The target is a secreted protein from Alphaproteobacteria, or possibly one domain of it: MQNLNNVAAERLQKVVPAAEAQIDGALIAVSSLMAEVVTARRDTAGVPAAKGHATIRRIAEAQLALVGVSGDILRVHGDLADIGRETSGLDLHECPAVAEAGPAKIALVS

The starting design is a 72-residue minibinder: SHAANIRENAQYLIAQIDANAGNPAVRRLKRPAERVLRRIEARGDDDDDLEENFELQAEVAKLLIEVDKALN

Predicted complex (target, then binder):
Amino acid sequence: MQNLNNVAAERLQKVVPAAEAQIDGALIAVSSLMAEVVTARRDTAGVPAAKGHATIRRIAEAQLALVGVSGDILRVHGDLADIGRETSGLDLHECPAVAEAGPAKIALVS
Amino acid sequence: SHAANIRENAQYLIAQIDANAGNPAVRRLKRPAERVLRRIEARGDDDDDLEENFELQAEVAKLLIEVDKALN
């Protein structure tokens, strides 16, 4: 019987990198947002300092939250890779004394 | 570019620390901020190393938050 997890593995191999790329894009965009806000403050006289600090702090906190999300997704990616390796190892232990030339092709791969 | 934006943000961080150097809690942030800026400047505008850029981006953000906490 073919391993039904091969379809799931192929879909995860696409979905996880797509999620990582979206998060990376958000981090890059927020760095641009911060730079634009800093530039606008420098070019605009009369803006109260307290309001400027709060805005920049909110952007900085958004950046840290996004870095945390990125780290969490990288950990998910590693967990899925480990599960695929353990499943492949389990399949190898249950096989008869047949050569294990194929197990790497059916693993859940990240 | 992403690296250039991080550098501009780090330069702003240093300017805010210097403008508030009368506050000891802000003044203590000067050396960590200078170390981060030196790491940013040593790289130039390298946008290919996303992990390093995100680490530096996070360090600048942490220090901006610490400056705000010290002032409020």

The site lies on the target's helices, where nonpolar L27, I28, M34, A35, V38, I56, A60, L64 and V67 mix with polar S31, S32 and Q63 and charged D24, R41, R42 and R57. The binder meets it with helix 1, including H2, N5, N9 and Y12, and helix 3, including the stretch from F54 to D68. Below, target residues are always marked as such, and all others are the binder's. Every structure and every effect on binding is computed, not measured.

Is the mutant with L64F and D68N worse at binding the target than the starting design?

Prediction: No, it is about equivalent, and the starting design remains the running best. On helix 3, F64 rests against target M34 and I56, as the leucine does. N68 gives up the salt bridge to target R57 but hydrogen-bonds to the backbone of target H53, which may be a roughly even trade.

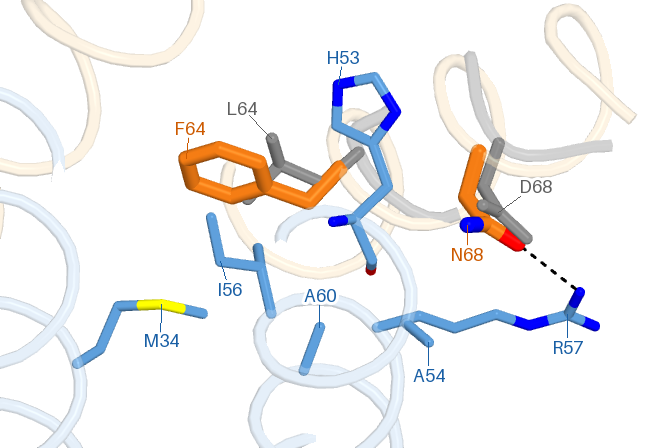
L64F and D68N near target M34, H53, I56 and R57, with old side chains gray, new ones orange and target residues blue. These views use one predicted model apiece and draw its polar contacts as dashes; a bond that most other predictions lack is treated as absent in the text.

Can the mutant with Q16E and Q57L out-bind the running best?

Prediction: No, it falls short. On helix 1, E16 gains a salt bridge to target R41 and a hydrogen bond to target H53. On helix 3, however, leucine cannot make Q57's hydrogen bonds to target Q63 and the backbone of target L27. N9, F54 and L64 also lose contacts, so the losses seem to outweigh the gains.

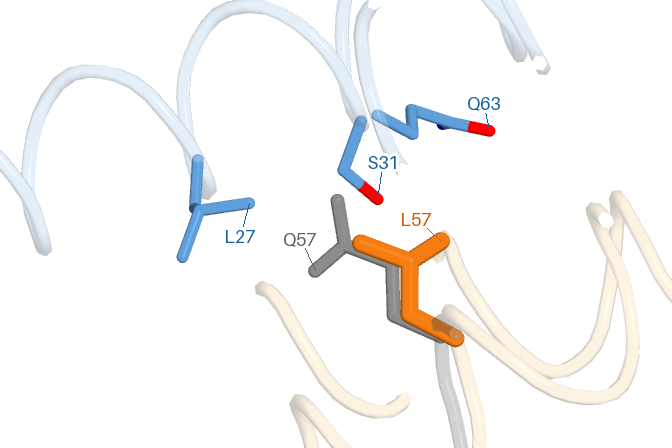
Q57L beside target L27, S31 and Q63.

May I ask whether F54L with D68E is bad news for binding?

Prediction: Yes, it's bad news. In the running best, the F54 ring covers target D24, L27 and I28, while D68 pairs with target R57. The mutant cannot be placed reliably on the target, so its contacts offer no explanation.

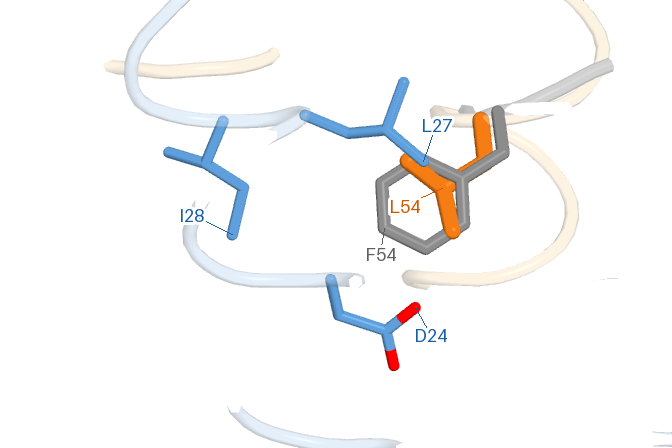
F54L beside target D24, L27 and I28.

If N5M and D68E were adopted, would they be worth keeping?

Prediction: No, binding declines with them. Methionine cannot reproduce N5's hydrogen bond to target S32, and the longer glutamate may meet target R57 less well. Both ideas are tentative, since the mutant's position is uncertain and neither change is tested alone.

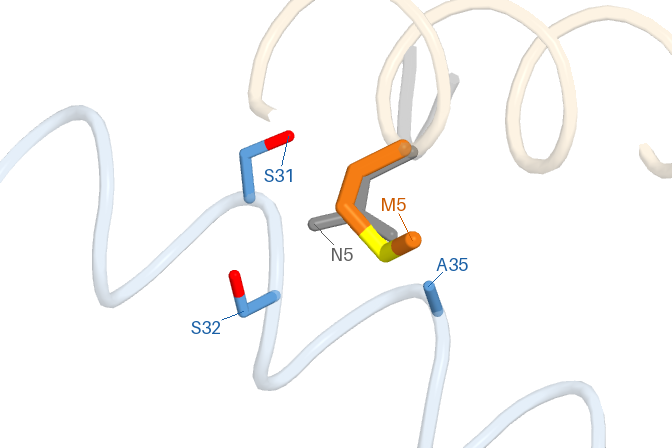
N5M next to target S31, S32 and A35.

How would N9Q with A61S change the interaction with the target?

Prediction: It would strengthen it, and this mutant becomes the running best. N9 hydrogen-bonds to the backbone of target A35, whereas the longer Q9 bonds to target Q63 and to both backbone and side chain of target S31. S61 stays against target A60 and adds its own bond to target Q63, while Q57 trades the backbone of target L27 for target S31. The benefit plausibly comes from tying both binder helices into one polar network.

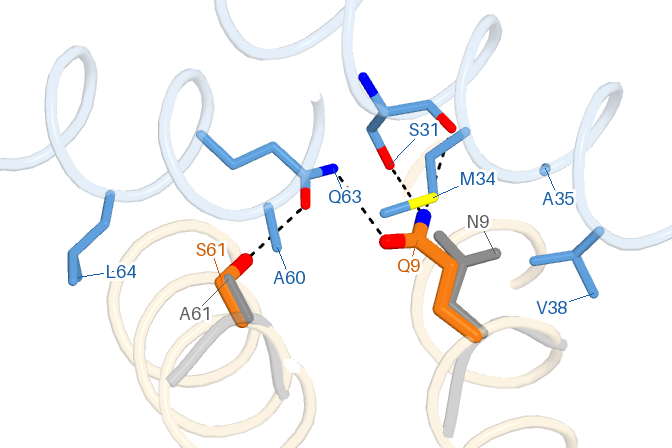
N9Q and A61S among target S31, M34, A35, A60 and Q63.

Is the mutant with S61L and V67Y worse at binding than the running best?

Prediction: Yes, it is far worse, and no dependable bound arrangement emerges. Leucine removes the hydroxyl that bonds to target Q63 and may be too bulky beside target A60. V67, also on helix 3, has no consistent target contact, though the tyrosine could still share the blame.

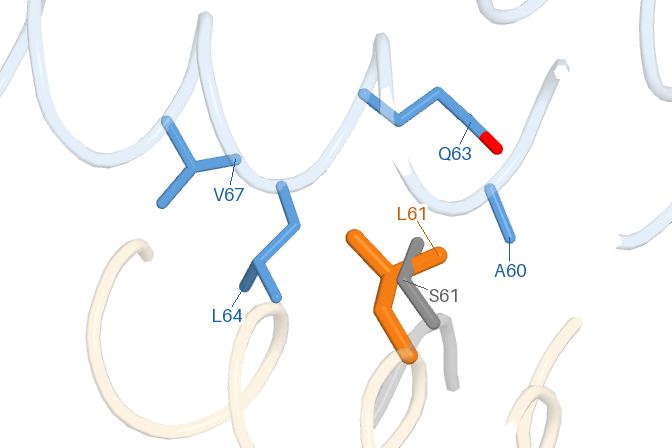
S61L near target A60, Q63, L64 and V67.

Can the mutant with A58L and L64P out-bind the running best?

Prediction: No, it falls short. L58 still touches target V67, but P64 meets target A60 in place of target I56, and Q9 and Q57 lose their bonds to target S31. Proline lacks the backbone hydrogen that a helix uses, so it may distort helix 3 and unsettle the network.

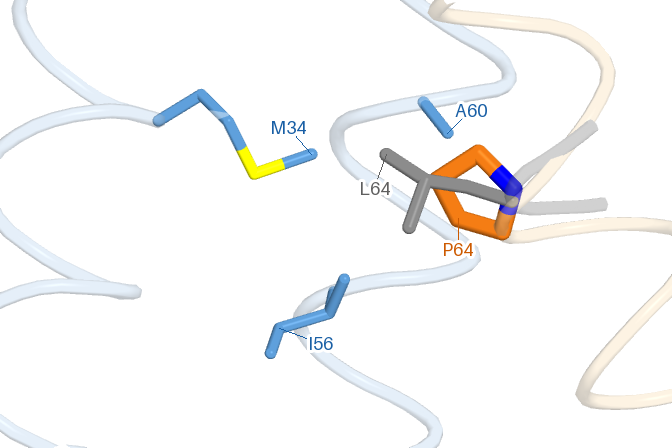
L64P with target M34, I56 and A60.

Is Q57S, if you don't mind my asking, bad news for binding?

Prediction: Yes, it's bad news. Serine keeps a hydrogen bond to target Q63 but loses glutamine's packing against it, along with the bond to target S31. As this is the only change, it suggests that reach matters here and polarity alone is not enough.

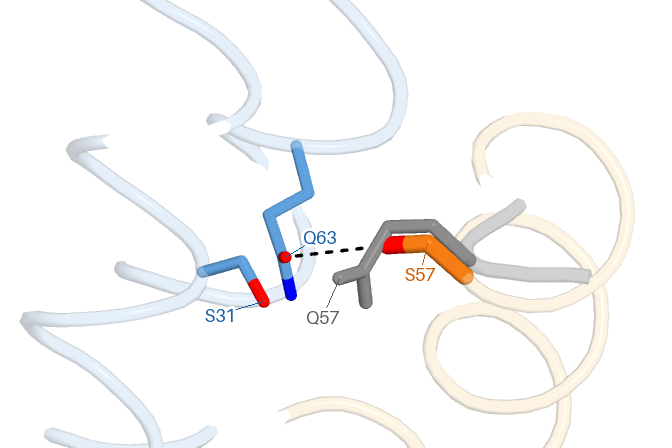
Q57S beside target S31 and Q63.

Would Q9R and L50H be worth keeping for the sake of binding?

Prediction: No, binding declines sharply, and the mutant has no trustworthy placement. Arginine is long and charged, probably a poor fit where Q9 links target S31 and Q63. L50, on helix 3, only grazes target D24 and I28, but an effect of the histidine cannot be excluded.

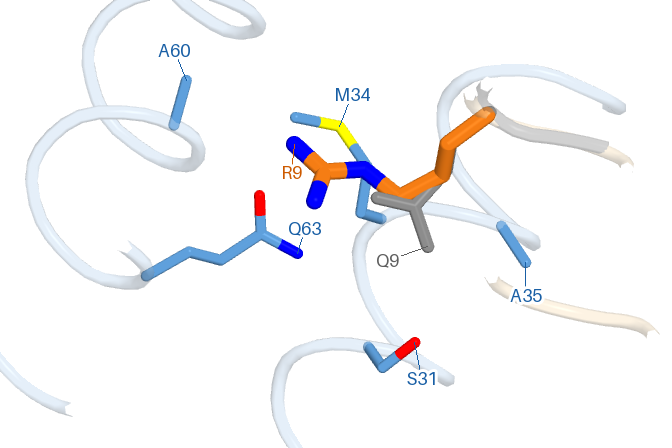
Q9R near target S31, M34 and Q63, with the mutant laid onto the earlier design's pose.

What would L64A with I65H do to the interaction?

Prediction: It would weaken it greatly. In the running best, L64 lies against target I56, and I65 against target A60, E61 and L64. How the mutant sits is unclear, but shrinking one side chain and making its neighbor more polar likely strips hydrophobic packing from helix 3.

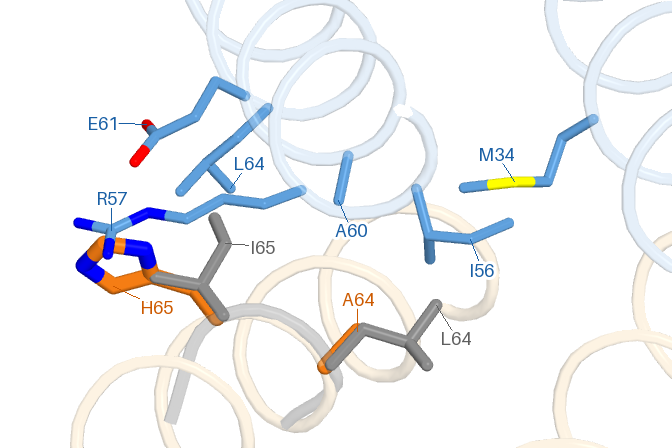
L64A and I65H near target I56, A60, E61 and L64, with the mutant superimposed on the earlier design's pose.

Does the mutant with I65T and D68S bind worse than the running best?

Prediction: Yes, far worse. Threonine offers less nonpolar surface than isoleucine, and serine cannot form D68's salt bridge to target R57. Either loss could matter, though there is no reliable structure of this complex to check.

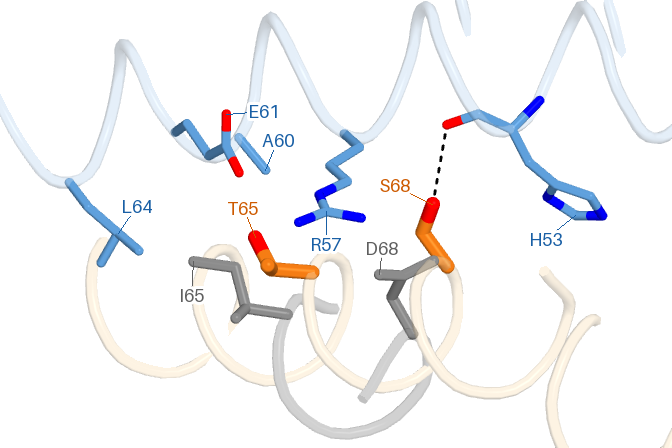
I65T and D68S near target R57, A60, E61 and L64.

Can the H2L mutant out-bind the running best?

Prediction: Yes, it can, and the change is carried forward. At the start of helix 1, leucine contacts target I28 just as histidine does, and L50 now settles against target D24. A fully nonpolar side chain is probably the better partner for that isoleucine.

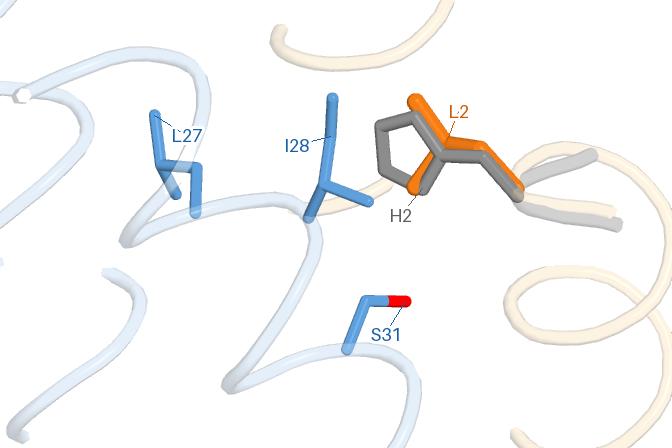
H2L beside target L27, I28 and S31.

Might I ask whether E8T with L64F is bad news for binding?

Prediction: No, it's good news, and both join the running best. On helix 1, T8 rests on target A35, giving up E8's hydrogen bond to target T39 and salt bridge to target R42. Y12 gains contact with target R42, while K69 leaves target R57. F64 spans target M34 and I56, where leucine in this design holds only the latter. Broader packing may explain the gain, but L64F only ties when paired earlier with D68N, so it cannot take sole credit.

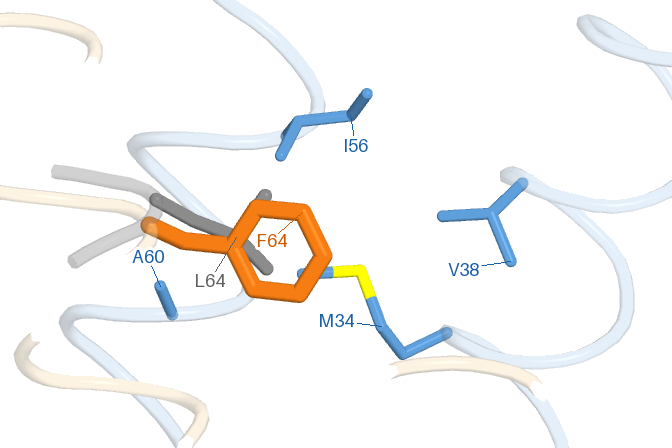
L64F among target M34, V38, I56 and A60.

If Q9L and Y12I were adopted, would they earn their place?

Prediction: No, binding declines steeply. L9 lies against target M34, A35 and V38 but cannot hydrogen-bond to target S31 or Q63. I12 keeps target V38 and R42, yet loses tyrosine's contact with target I56 and its bond to target R41. Added nonpolar contact apparently cannot repay the loss of the polar bonds and the ring.

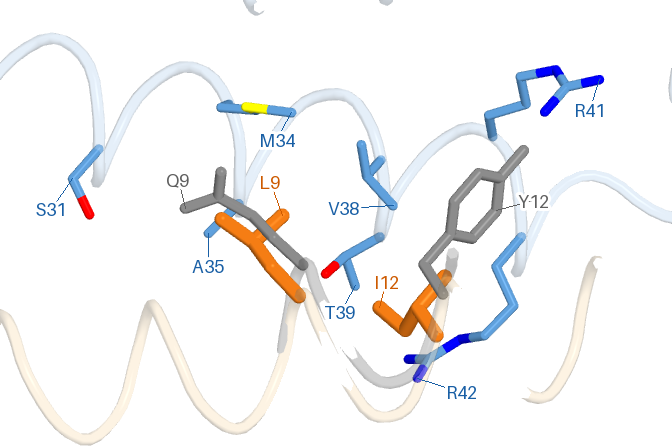
Q9L and Y12I near target S31, M34, A35, V38, R41 and R42.

How would N5M with F64L alter the interaction?

Prediction: It would weaken it. M5 lies along target S31, S32 and A35 without asparagine's hydrogen bond, and L64 only brushes target M34, I56 and A60. This fits a preference for the larger ring at position 64, although N5M may also contribute.

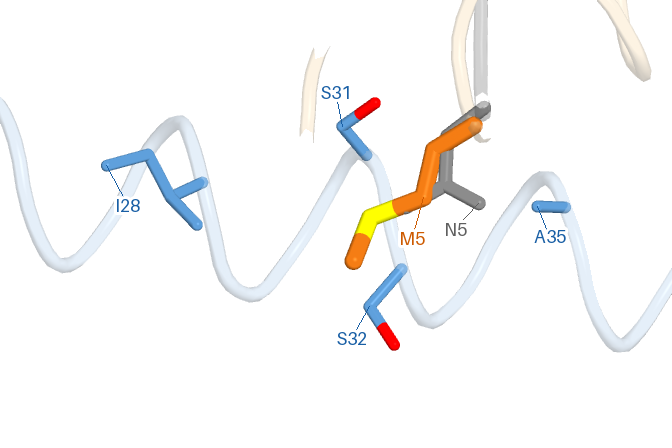
N5M with target I28, S31, S32 and A35.

Is the mutant with F54E and Q57L a worse binder than the running best?

Prediction: No, it is about equivalent, and the running best stays. E54 touches target L27 and V67 and hydrogen-bonds to target S70, but sits near the like charge of target D24. L57 loses the bonds to target S31 and Q63, while N5 gains a bond to target S31 and Q9 loses one. New contacts may offset the losses, but they do not clearly explain the tie.

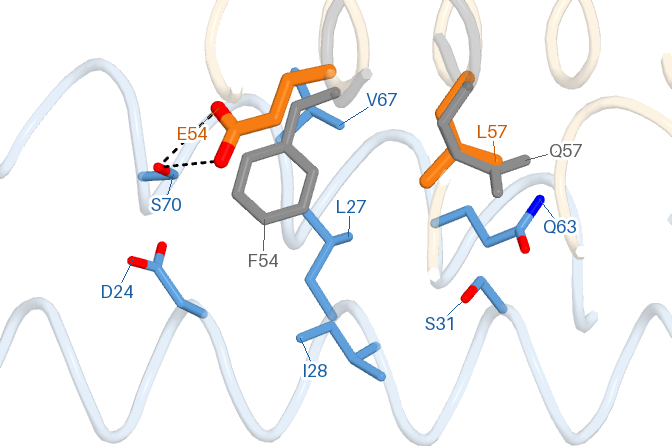
F54E and Q57L near target D24, L27, S31, Q63, V67 and S70.

Can the mutant with T8L and A58I out-bind the running best?

Prediction: No, it falls far short. L8 exchanges threonine's packing against target A35 for glancing contacts, while I58 reaches target L64 as well as target V67. The extra bulk may hinder close seating of the helices, though the contacts hardly account for so large a drop.

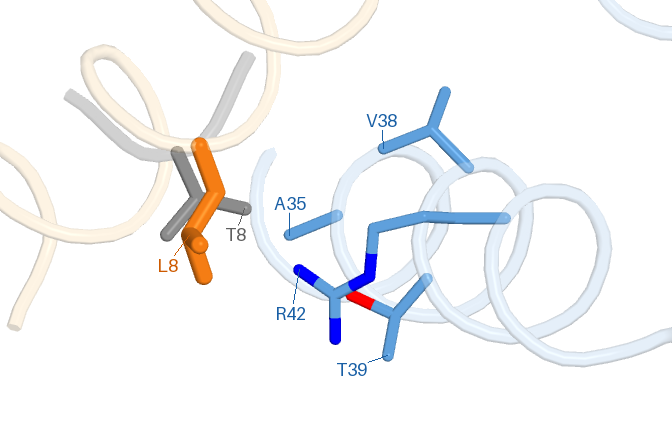
T8L beside target A35, V38, T39 and R42.

The best design overall carries H2L, E8T, N9Q, A61S and L64F, and is predicted to bind far better than the start, with a confidently modelled interface: SLAANIRTQAQYLIAQIDANAGNPAVRRLKRPAERVLRRIEARGDDDDDLEENFELQAEVSKLFIEVDKALN

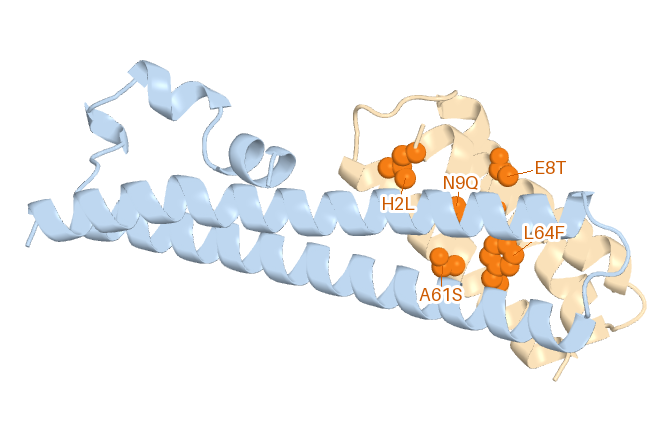
The whole final complex, with the target pale blue, the binder pale orange and side chains that differ from the start as orange spheres.

What does this target want from a binder? The predictions favor a polar center with packing on either side. At the center, glutamines at 9 and 57 and a small serine at 61 hydrogen-bond to target Q63, with the glutamines also reaching target S31 and N5 bonding to target S32. On one side, nonpolar L2 and F54 cover target I28, although F54 and Q57 can be replaced together at little predicted cost. On the other, aromatic Y12 and F64 cover the patch of target M34, V38 and I56, hydrophobic I65 lies against target A60, and D68 pairs with target R57. Small side chains are favored at 8 and 58.

The predictions discourage shortening Q57 to serine. With less certainty about each change, since they come in pairs, they also discourage methionine at 5, arginine or leucine at 9, losing the ring at 12, bulk at 58 or 61, proline or alanine at 64, polar residues at 65, and glutamate or serine at 68.